Mutations in an antibody Fv directed at ClpS

The target was the ATP-dependent Clp protease adaptor protein ClpS from Bacteroidota, whose residues appear below without a prefix: MAFEYQTDTKTLVLEELTSLKSIVLYNDDVNTFDWVIESLMQVCGHTAEQAEQCAWITHLKGKCEVKNGTYEELEPMCTELLNRGLSAEIH

The starting Fv, with its heavy (H:) and light (L:) chains each numbered sequentially, was: VH: EVQLVQSGAEVKKPGESLKISCKGSGYTFTRYSIGWVRQMPGKGLEWMGYIHTYGSVTRYSEKFKVQVTISADKSISTAYLQWSSLKASDTAMYYCARGGGGDGAPMSMAVWGQGTLVTVSS VL: DIVMTQTPLSLSVTPGQPASISCRSSQSLVFFEFHNLLHWYLQKPGQSPQLLIYEVSNRFSGVPDRFSGSGSGTDFTLKISRVEAEDVGVYYCMQLLQIPYTFGQGTKVEIK

Backbone model:
């Protein structure tokens, strides 16, 4: 459950308890390693080092959590990753 | 066929500028990074840095960071290695290389150019 | 910087005999549990380097199965089960765990 109030200590604790979601990127046979890196930098705001690490994990383990946040924060990012041809979901 | 074709050999004097090129063909240039490797005469391989060609984001070995500039022009599928002021110690063979794609190693150098020999002497 | 040390630096092999090249890193190359970011390259005389083995043990496309890689952590080995004339050149290991990516010094393999 999302809330829209200004932040204070009590509000922040409730937000953390209610939920944070993540974008999970899945490996696929279509996209190059480098396209994944470019996309994570452009869409999720990764540094090159972060994107490279996530791309390695996705390649090696089949999937990687690439961004955490509320559903409202993640939905436009996940949509853009999908528009780029990557396999992404919000969990 | 995937190819990287580099510009021809160069003979330069210390203090001169130089820009050598690496043209990719047979693949989608913006989907792969291009790395640069130096090989000094009779020596081994040294990784210099690479460029992510879609957004032109570069990463460098600290050793080379202030000595060279890596760039790309995606409209002509070409990466560049550039010096503003050459030194005699820049005499070497310079290779560009591209990653291996889906069945290769990520950020590996699976496709290599033929090399550009740069000779810097007074 | 991660230093990559190869032994031997030179190897002279009778045709048809095996060869073994060691590569040791100054720190562990393990990335995310069990994966080691270590590749092997061959530079034949007068040619550009070519990728042989990626991620320790995976043969790159077109590489004969007489080439195999093994190891983990800091110790890695490239083996050629039966050396052929076309295998001559300088073999390099390379780590991709952290920038600057670094190569070993190279191992020159010759046929005697």
């Amino acid at each position: 459950m999302a809330f829209e109030y200004q932040t204070d200590t009590k509000t922040l604790v409730l937000e953390e308890l209610t939920s944070l979601k993540s974008i999970v990127l899945y490996n696929d046979d279509v996209n190059t390693f480098d396209w994944v890196i470019e996309s994570l930098m452009q869409v999720c705001g990764h540094t090159a080092e972060q994107a490279e690490q996530c791309a390695w994990i996705t390649h090696l383990k089949g999937k990687c959590e690439v961004k955490n946040g509320t559903y409202e924060e993640l939905e436009p990012m996940c949509t853009e990753l999908l528009n780029r041809g990557l396999s992404a979901e919000i969990h | 066929e995937v190819q990287l074709v580099q510009s021809g050999a160069e003979v330069k004097k210390p203090g001169e500028s130089l820009k050598i090129s690496c043209k990719g063909s047979g693949y989608t240039f913006t989907r792969y990074s291009i790395g640069w490797v130096r090989q000094m005469p009779g020596k081994g391989l040294e990784w210099m840095g690479y460029i992510h060609t879609y957004g032109s984001v570069t990463r460098y070995s600290e050793k080379f960071k202030v000595q060279v500039t890596i760039s790309a022009d995606k409209s002509i599928s070409t990466a560049y290695l550039q010096w503003s002021s050459l030194k005699a110690s820049d005499t070497a063979m310079y290779y560009c290389a591209r990653g291996g794609g889906g069945d290769g190693a990520p950020m590996s150098m699976a496709v290599w150019g033929q090399g550009t020999l740069v000779t810097v002497s007074s | 910087d991660i230093v990559m040390t190869q032994t031997p630096l030179s190897l002279s092999v009778t045709p048809g005999q095996p060869a073994s090249i060691s590569c040791r890193s100054s720190q562990s190359l393990v990335f995310f549990e069990f994966h080691n970011l270590l590749h092997w390259y061959l530079q034949k005389p007068g040619q550009s380097p070519q990728l042989l083995i990626y991620e320790v043990s995976n043969r790159f496309s077109g590489v004969p199965d007489r080439f195999s890689g093994s190891g983990s952590g800091t110790d890695f080995t490239l083996k050629i089960s039966r050396v052929e004339a076309e295998d001559v050149g300088v073999y390099y290991c390379m780590q991709l765990l952290q920038i600057p990516y670094t190569f070993g010094q190279g191992t020159k393999v010759e046929i005697k």

All structures and outcomes described here were computed, and none was measured.

The first step put leucine in place of L:Phe32, a CDR-L1 residue that lay against Ile57 and Lys61 of the target. From what the model said, the mutation likely enhanced binding, and the variant became the working design. Leucine kept both contacts, reached Leu60 and formed a backbone hydrogen bond to Lys61, while L:Glu33 lost its salt bridge to that lysine. The smaller aliphatic side chain may have let the loop settle more closely against the target helix.

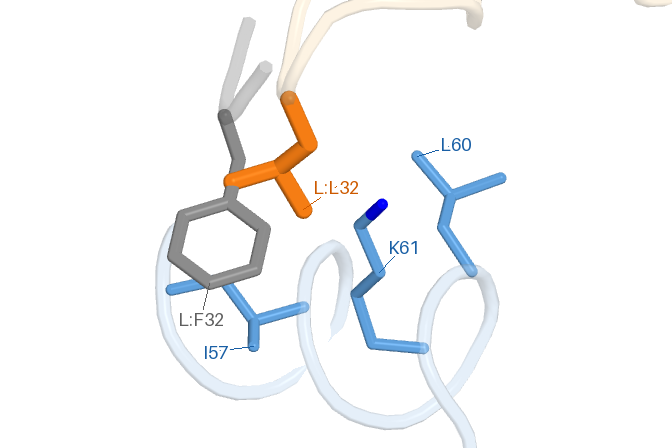
Leucine (orange) in place of L:Phe32 (gray), with target residues Ile57, Leu60 and Lys61 in blue. Dashes in these pictures mark polar contacts in a single prediction; the text goes by what most predictions agree on, which may be fewer bonds.

The second step tried tyrosine in place of H:Gly100 in CDR-H3, which only grazed Phe33 and Asp34. Per the model, this probably impaired recognition of the target severely, and glycine stayed. The variant could not be placed reliably on ClpS, so its contacts were unknown. The loop may have needed a backbone shape that glycine adopts easily, or lacked room for a ring.

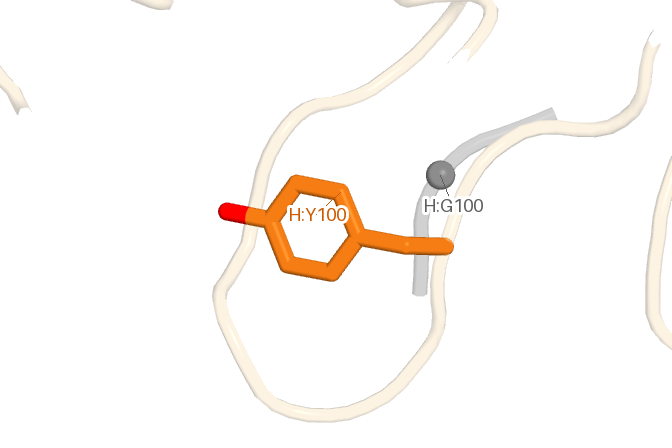
Tyrosine in place of H:Gly100, overlaid on the earlier pose, with no target residue near enough to draw.

Next came asparagine in place of H:Tyr32, a CDR-H1 residue resting on the target's Thr32. In the prediction this seemed to hurt binding badly, and it was not kept. No dependable complex emerged. A short polar amide was presumably a poor substitute for a broad ring that could both cover the threonine and support its own loop.

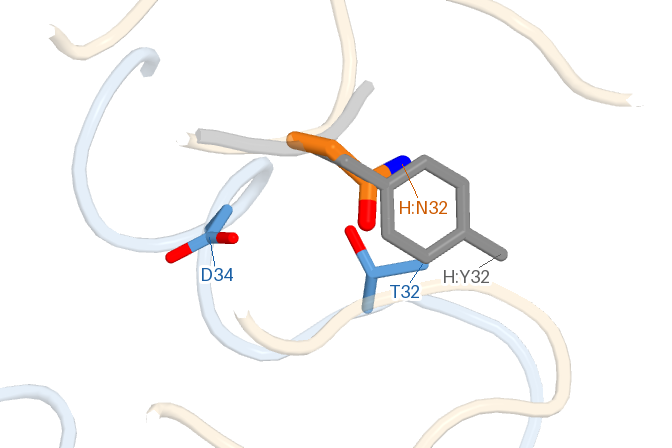
Asparagine in place of H:Tyr32, overlaid on the earlier pose beside target Thr32 and Asp34.

The fourth step put glycine in place of H:Arg31, which leaned on Trp35 and hydrogen-bonded to Thr32 through the backbone. Predicted binding deteriorated sharply versus the working design, so arginine remained. The model gave no trustworthy arrangement of the partners. Removing the side chain probably cost the packing on Trp35, and the added flexibility may have unsettled the backbone bond.

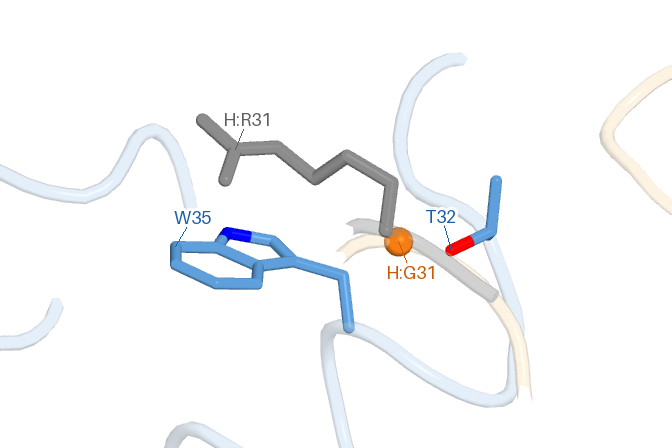
Glycine in place of H:Arg31, superimposed on the earlier pose with target Thr32 and Trp35.

Valine was then tried in place of L:His35, a CDR-L1 residue touching Leu60. Computed affinity stayed about level with the working design, which was left unchanged. Valine touched Trp56 as well as Leu60, L:Phe34 met Leu60 and Lys61, and H:Gly100 gained a backbone hydrogen bond to Asp34. However, H:His52 lost a hydrogen bond to Glu52, H:Arg59 left Glu49, and L:Phe31 left Ile57. The gains and losses may have cancelled.

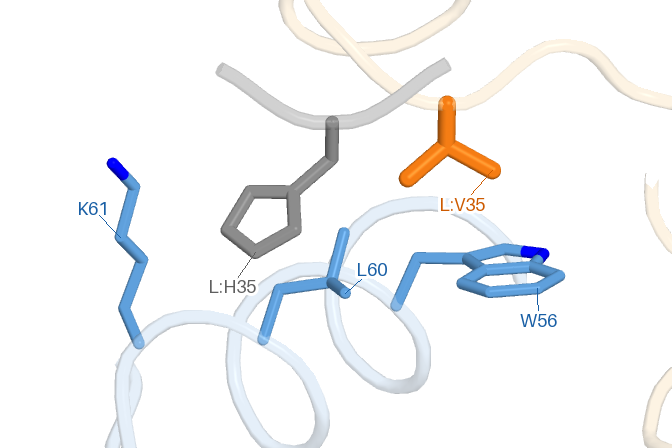
Valine in place of L:His35, with target Trp56, Leu60 and Lys61.

The sixth step put aspartate in place of L:Phe34, which had no consistent contact with the target in the working design. By the model's account, this likely strengthened binding, and it was carried forward. The aspartate formed a salt bridge with Lys61. The benefit plausibly came from exchanging an idle hydrophobic ring for a negative charge near the lysine, which had lost its pairing with L:Glu33 in the first step.

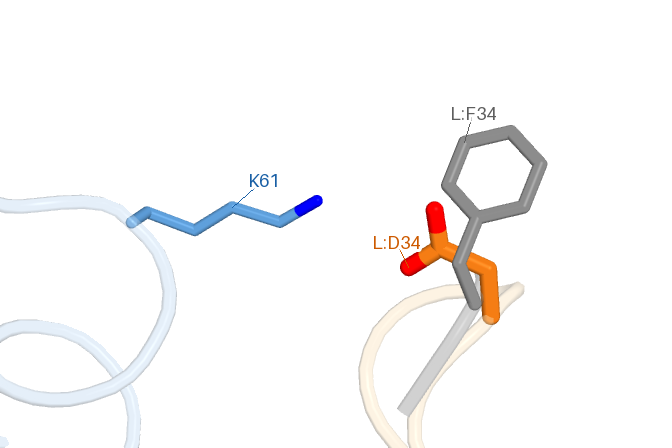
Aspartate in place of L:Phe34, with target Lys61.

In CDR-H2, serine went in place of H:Gly55, whose backbone hydrogen-bonded to Glu38. Per the model, recognition of the target was probably left much as it was, and the working design kept glycine. Serine preserved the backbone bond and added one from its hydroxyl to the same glutamate. That bond may have done little more than repay the cost of displacing water from the two polar groups.

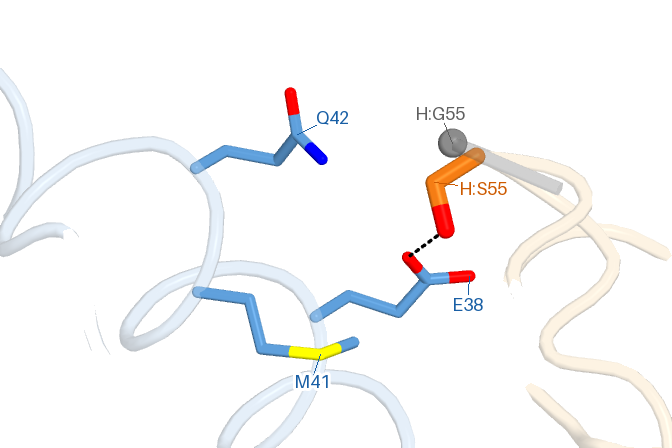
Serine in place of H:Gly55, with target Glu38, Met41 and Gln42.

The eighth step tried tryptophan in place of H:Thr30, a CDR-H1 residue in marginal contact with Trp35. The mutation seemed to hurt modelled binding and was dropped. The new indole did pack against Trp35, but H:Arg31 no longer did. The bulky ring apparently displaced a neighbor that had served that part of the target better.

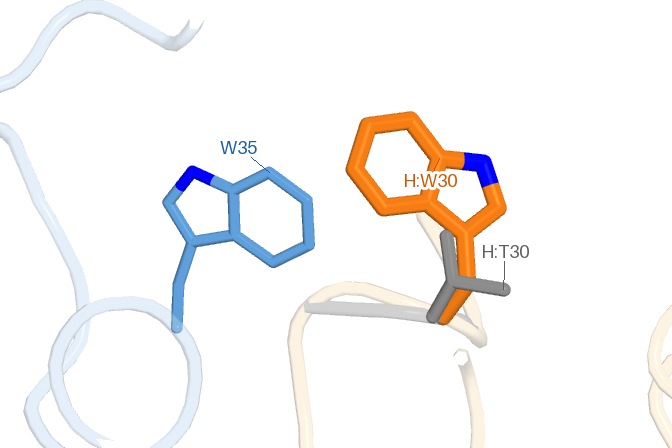
Tryptophan in place of H:Thr30, with target Trp35.

Valine in place of L:Leu96 followed, at a CDR-L3 position that made no lasting contact with ClpS. Predicted binding improved over the working design, and valine was adopted. Although shorter than leucine, it packed against Trp56. Branching closer to the backbone may have presented a methyl group where the indole could use it, or allowed the surrounding side chains to fit together better.

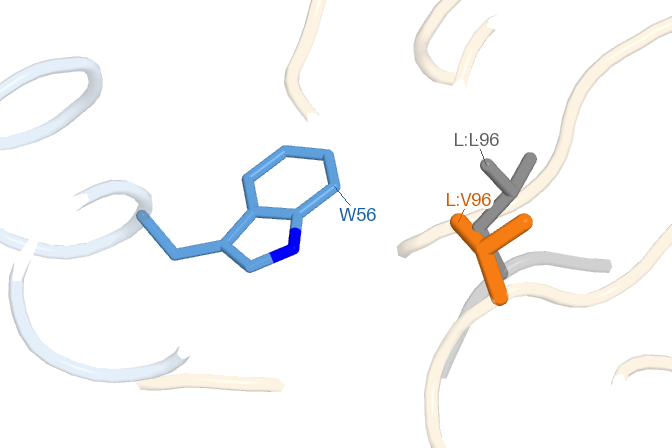
Valine in place of L:Leu96, with target Trp56.

The tenth step put proline in place of H:Tyr54, which lay against Trp35 and Glu38 and made a backbone hydrogen bond to the latter. Expected affinity fell far below that of the working design, and tyrosine was retained. Proline still touched Glu38, but the hydrogen bond and the Trp35 contact disappeared, as did the packing of H:Ser33 on Asp34. Losing the aromatic ring likely disturbed the seating of CDR-H2, and proline also has no backbone NH to offer a carboxylate.

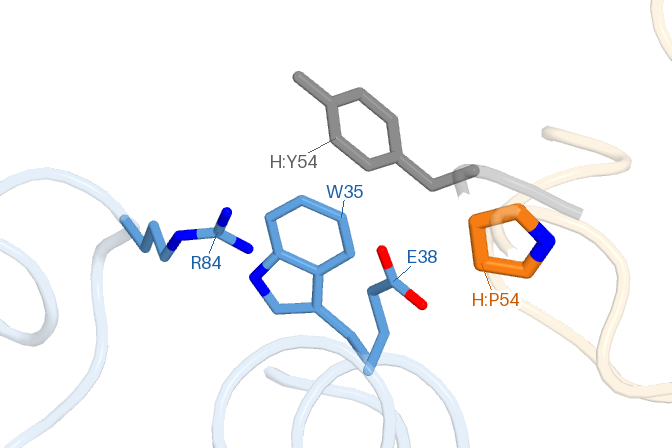
Proline in place of H:Tyr54, with target Trp35, Glu38 and Arg84.

In CDR-H3, valine was tried in place of H:Pro106, which sat among Phe33, Trp56 and His59. From what the model said, this likely diminished binding, so proline stayed. Valine reached the same residues, but packing was lost between H:Ser33 and Asp34 and between H:His52 and Glu38. The local contacts did not explain the result, though proline's rigidity may have helped position the heavy chain as a whole.

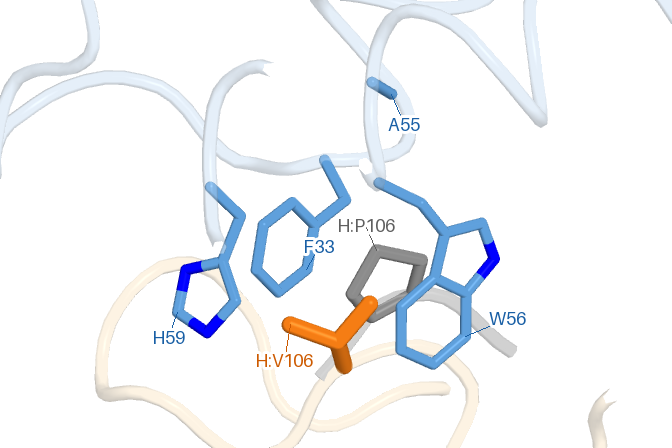
Valine in place of H:Pro106, with target Phe33, Ala55, Trp56 and His59.

The twelfth step put leucine in place of H:Ser33, which packed against Asp34 and hydrogen-bonded to it through both backbone and side chain. According to the model, this probably impaired recognition, and it was set aside. Leucine kept the packing and the backbone bond but could not replace the hydroxyl's bond. Leaving a carboxylate beside a nonpolar group was the likely cost.

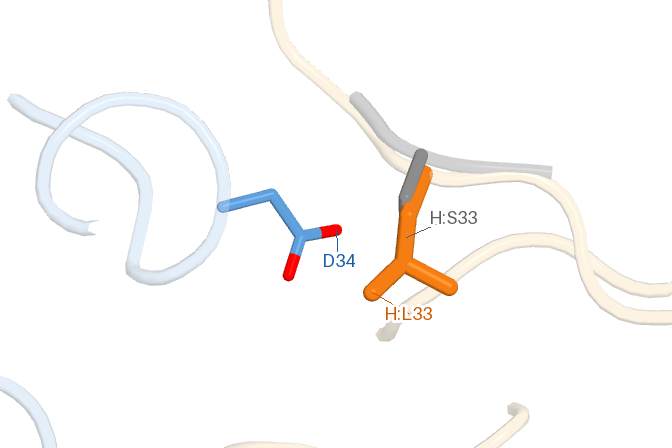
Leucine in place of H:Ser33, with target Asp34.

Phenylalanine then went in place of L:Leu37, a CDR-L1 residue in contact with Trp56. It appeared to weaken binding in the prediction, and leucine was kept. The ring still met Trp56, but the salt bridge from L:Asp34 to Lys61 was lost, along with the packing of H:Tyr54 on Glu38 and of H:Met107 on Glu52. Losses spread over both chains suggested that the larger residue nudged the target out of position.

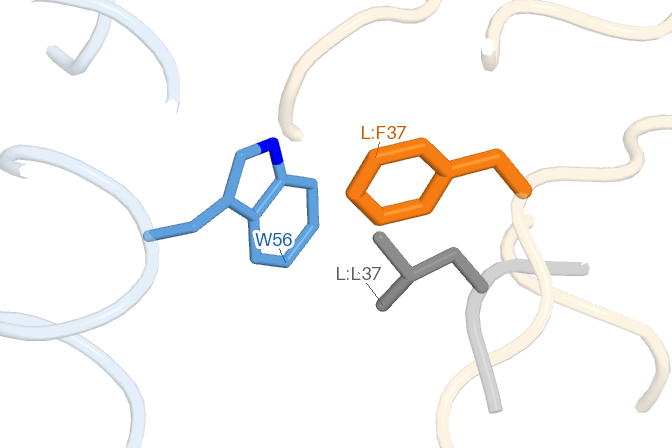
Phenylalanine in place of L:Leu37, with target Trp56.

The fourteenth step tried arginine in place of H:Thr53, a CDR-H2 residue that just brushed Glu38. Computed binding deteriorated greatly versus the working design, which kept threonine. There was no reliable bound structure to interpret. Although a positive charge might seem suited to the nearby glutamate, the long side chain may have crowded the loop or been repelled by the target's Arg84.

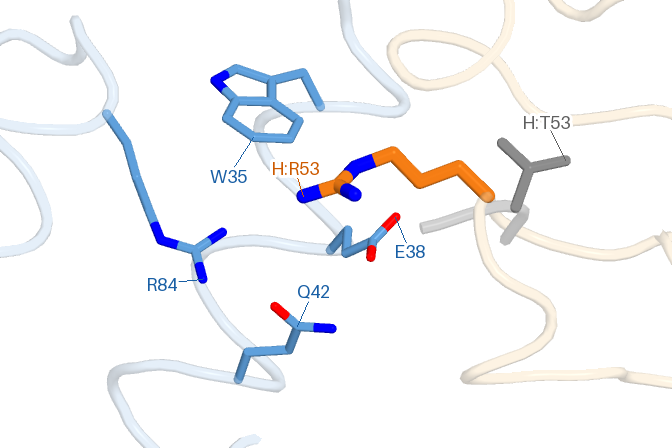
Arginine in place of H:Thr53, overlaid on the earlier pose with target Trp35, Glu38, Gln42 and Arg84.

The next mutation was tyrosine in place of L:Leu37, again altering a contact with Trp56. Predicted affinity was much diminished relative to the working design, and leucine again stayed. The model could not settle on how this variant sat on the target. Together with the phenylalanine result, this suggested a space too tight for an aromatic ring, with the hydroxyl adding further bulk and a polar group that was costly to bury.

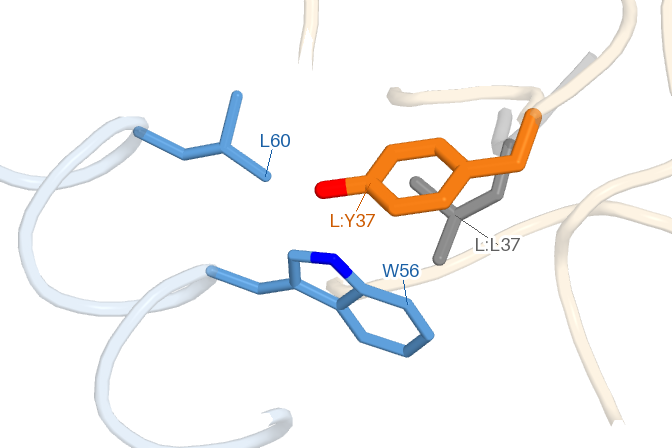
Tyrosine in place of L:Leu37, superimposed on the earlier pose with target Trp56 and Leu60.

The sixteenth step put isoleucine in place of H:Tyr54, the residue spanning Trp35 and Glu38. Going by the model, this likely reduced binding by a large margin, and it was not carried forward. Isoleucine touched both residues, but the backbone hydrogen bonds to Glu38 from this position and from H:Gly55 vanished. H:Ser33 also stopped packing on Asp34, and H:His52 on Glu38. Since isoleucine has a backbone NH and still fared poorly, as proline had, the shared cause was probably the loss of the tyrosine side chain and the loop geometry it supported.

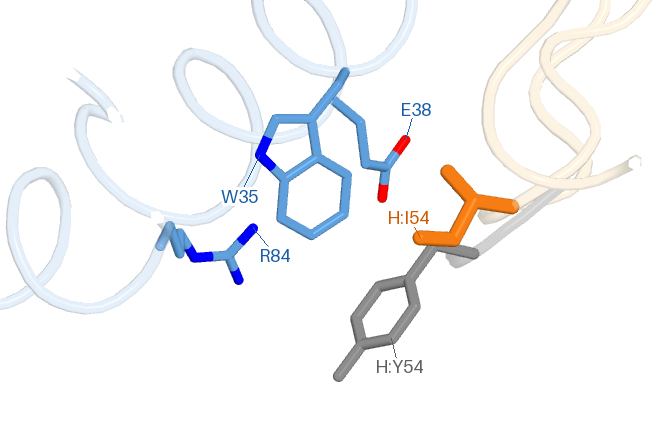
Isoleucine in place of H:Tyr54, with target Trp35, Glu38 and Arg84.

Tyrosine was then tried in place of H:His52, which lay against Ile37, Glu38 and Met41. Per the model, this probably enhanced recognition of the target, and it joined the working design. Tyrosine held those contacts, extended to Asp34 and Glu52, and hydrogen-bonded to Glu52, while H:Gly100 gained a backbone hydrogen bond to Asp34. The longer side chain seemed to fill the space along the helix more completely while bringing its hydroxyl to a carboxylate.

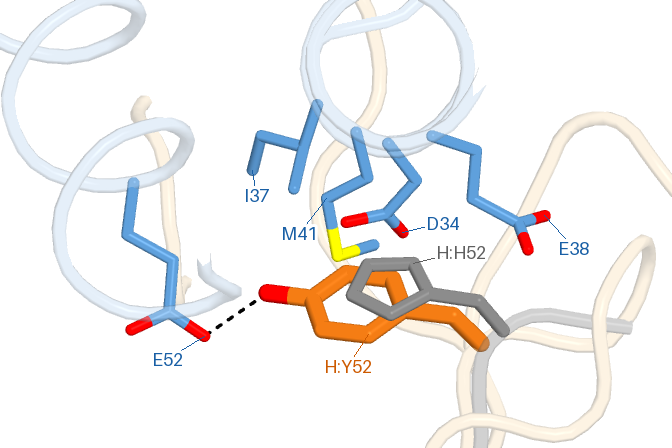
Tyrosine in place of H:His52, with target Asp34, Ile37, Glu38, Met41 and Glu52.

The eighteenth step put isoleucine in place of L:His35, the neighbor of Leu60. This seemed to matter little for modelled binding, and histidine remained. Like valine, isoleucine touched both Trp56 and Leu60. H:Arg59 gained packing on Glu52, but the bond from H:Gly100 to Asp34 was lost, L:Phe31 left Ile57, and L:Leu32 left Leu60. A branched hydrophobic residue here again appeared to redistribute contacts without a net benefit.

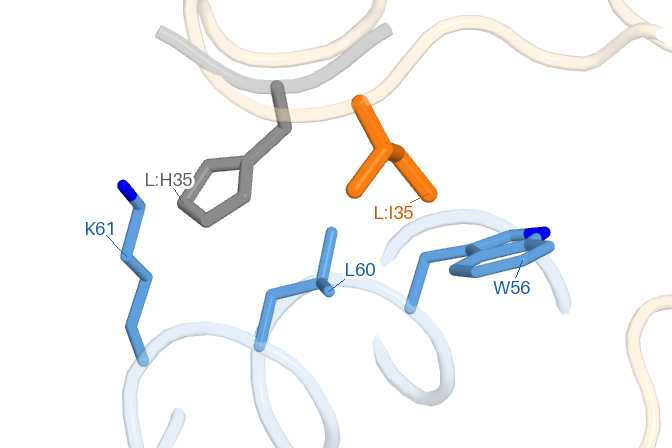
Isoleucine in place of L:His35, with target Trp56, Leu60 and Lys61.

The best design of the series carried L:Leu32, L:Asp34, L:Val96 and H:Tyr52. It ranked far above the start in predicted binding, and its interface was modelled with confidence. Its sequence was: VH: EVQLVQSGAEVKKPGESLKISCKGSGYTFTRYSIGWVRQMPGKGLEWMGYIYTYGSVTRYSEKFKVQVTISADKSISTAYLQWSSLKASDTAMYYCARGGGGDGAPMSMAVWGQGTLVTVSS VL: DIVMTQTPLSLSVTPGQPASISCRSSQSLVFLEDHNLLHWYLQKPGQSPQLLIYEVSNRFSGVPDRFSGSGSGTDFTLKISRVEAEDVGVYYCMQVLQIPYTFGQGTKVEIK

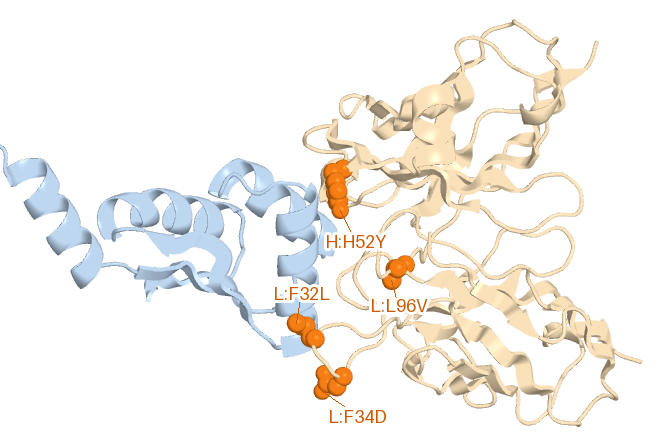
The whole final complex, with the target in pale blue, the binder in pale orange and the side chains that differ from the start as orange spheres.

Along the target helix bearing Trp56, Ile57, Leu60 and Lys61, the predictions favored modestly sized aliphatic residues at several light-chain positions: leucine at L:32 and L:37, and valine at L:96. These worked alongside L:Phe31, an aspartate at L:34 paired with Lys61, and a proline at H:106 set among Phe33, Trp56 and His59. Histidine, valine and isoleucine served about equally at L:35, whereas aromatic rings at L:37 were disfavored.

Around the acidic Asp34, Glu38 and Glu52, the predictions favored hydrogen-bond donors combined with aromatic packing. That meant a small hydroxyl residue at H:33 and tyrosines at H:52 and H:54, with H:Tyr50 and H:Arg59 also engaging Glu52 and either glycine or serine at H:55. They also favored keeping H:Arg31 and H:Tyr32 at the patch formed by Thr32 and Trp35, and avoiding large replacements for H:Thr30, H:Thr53 and H:Gly100, where scant contact with the target did not mean that a bigger side chain would help.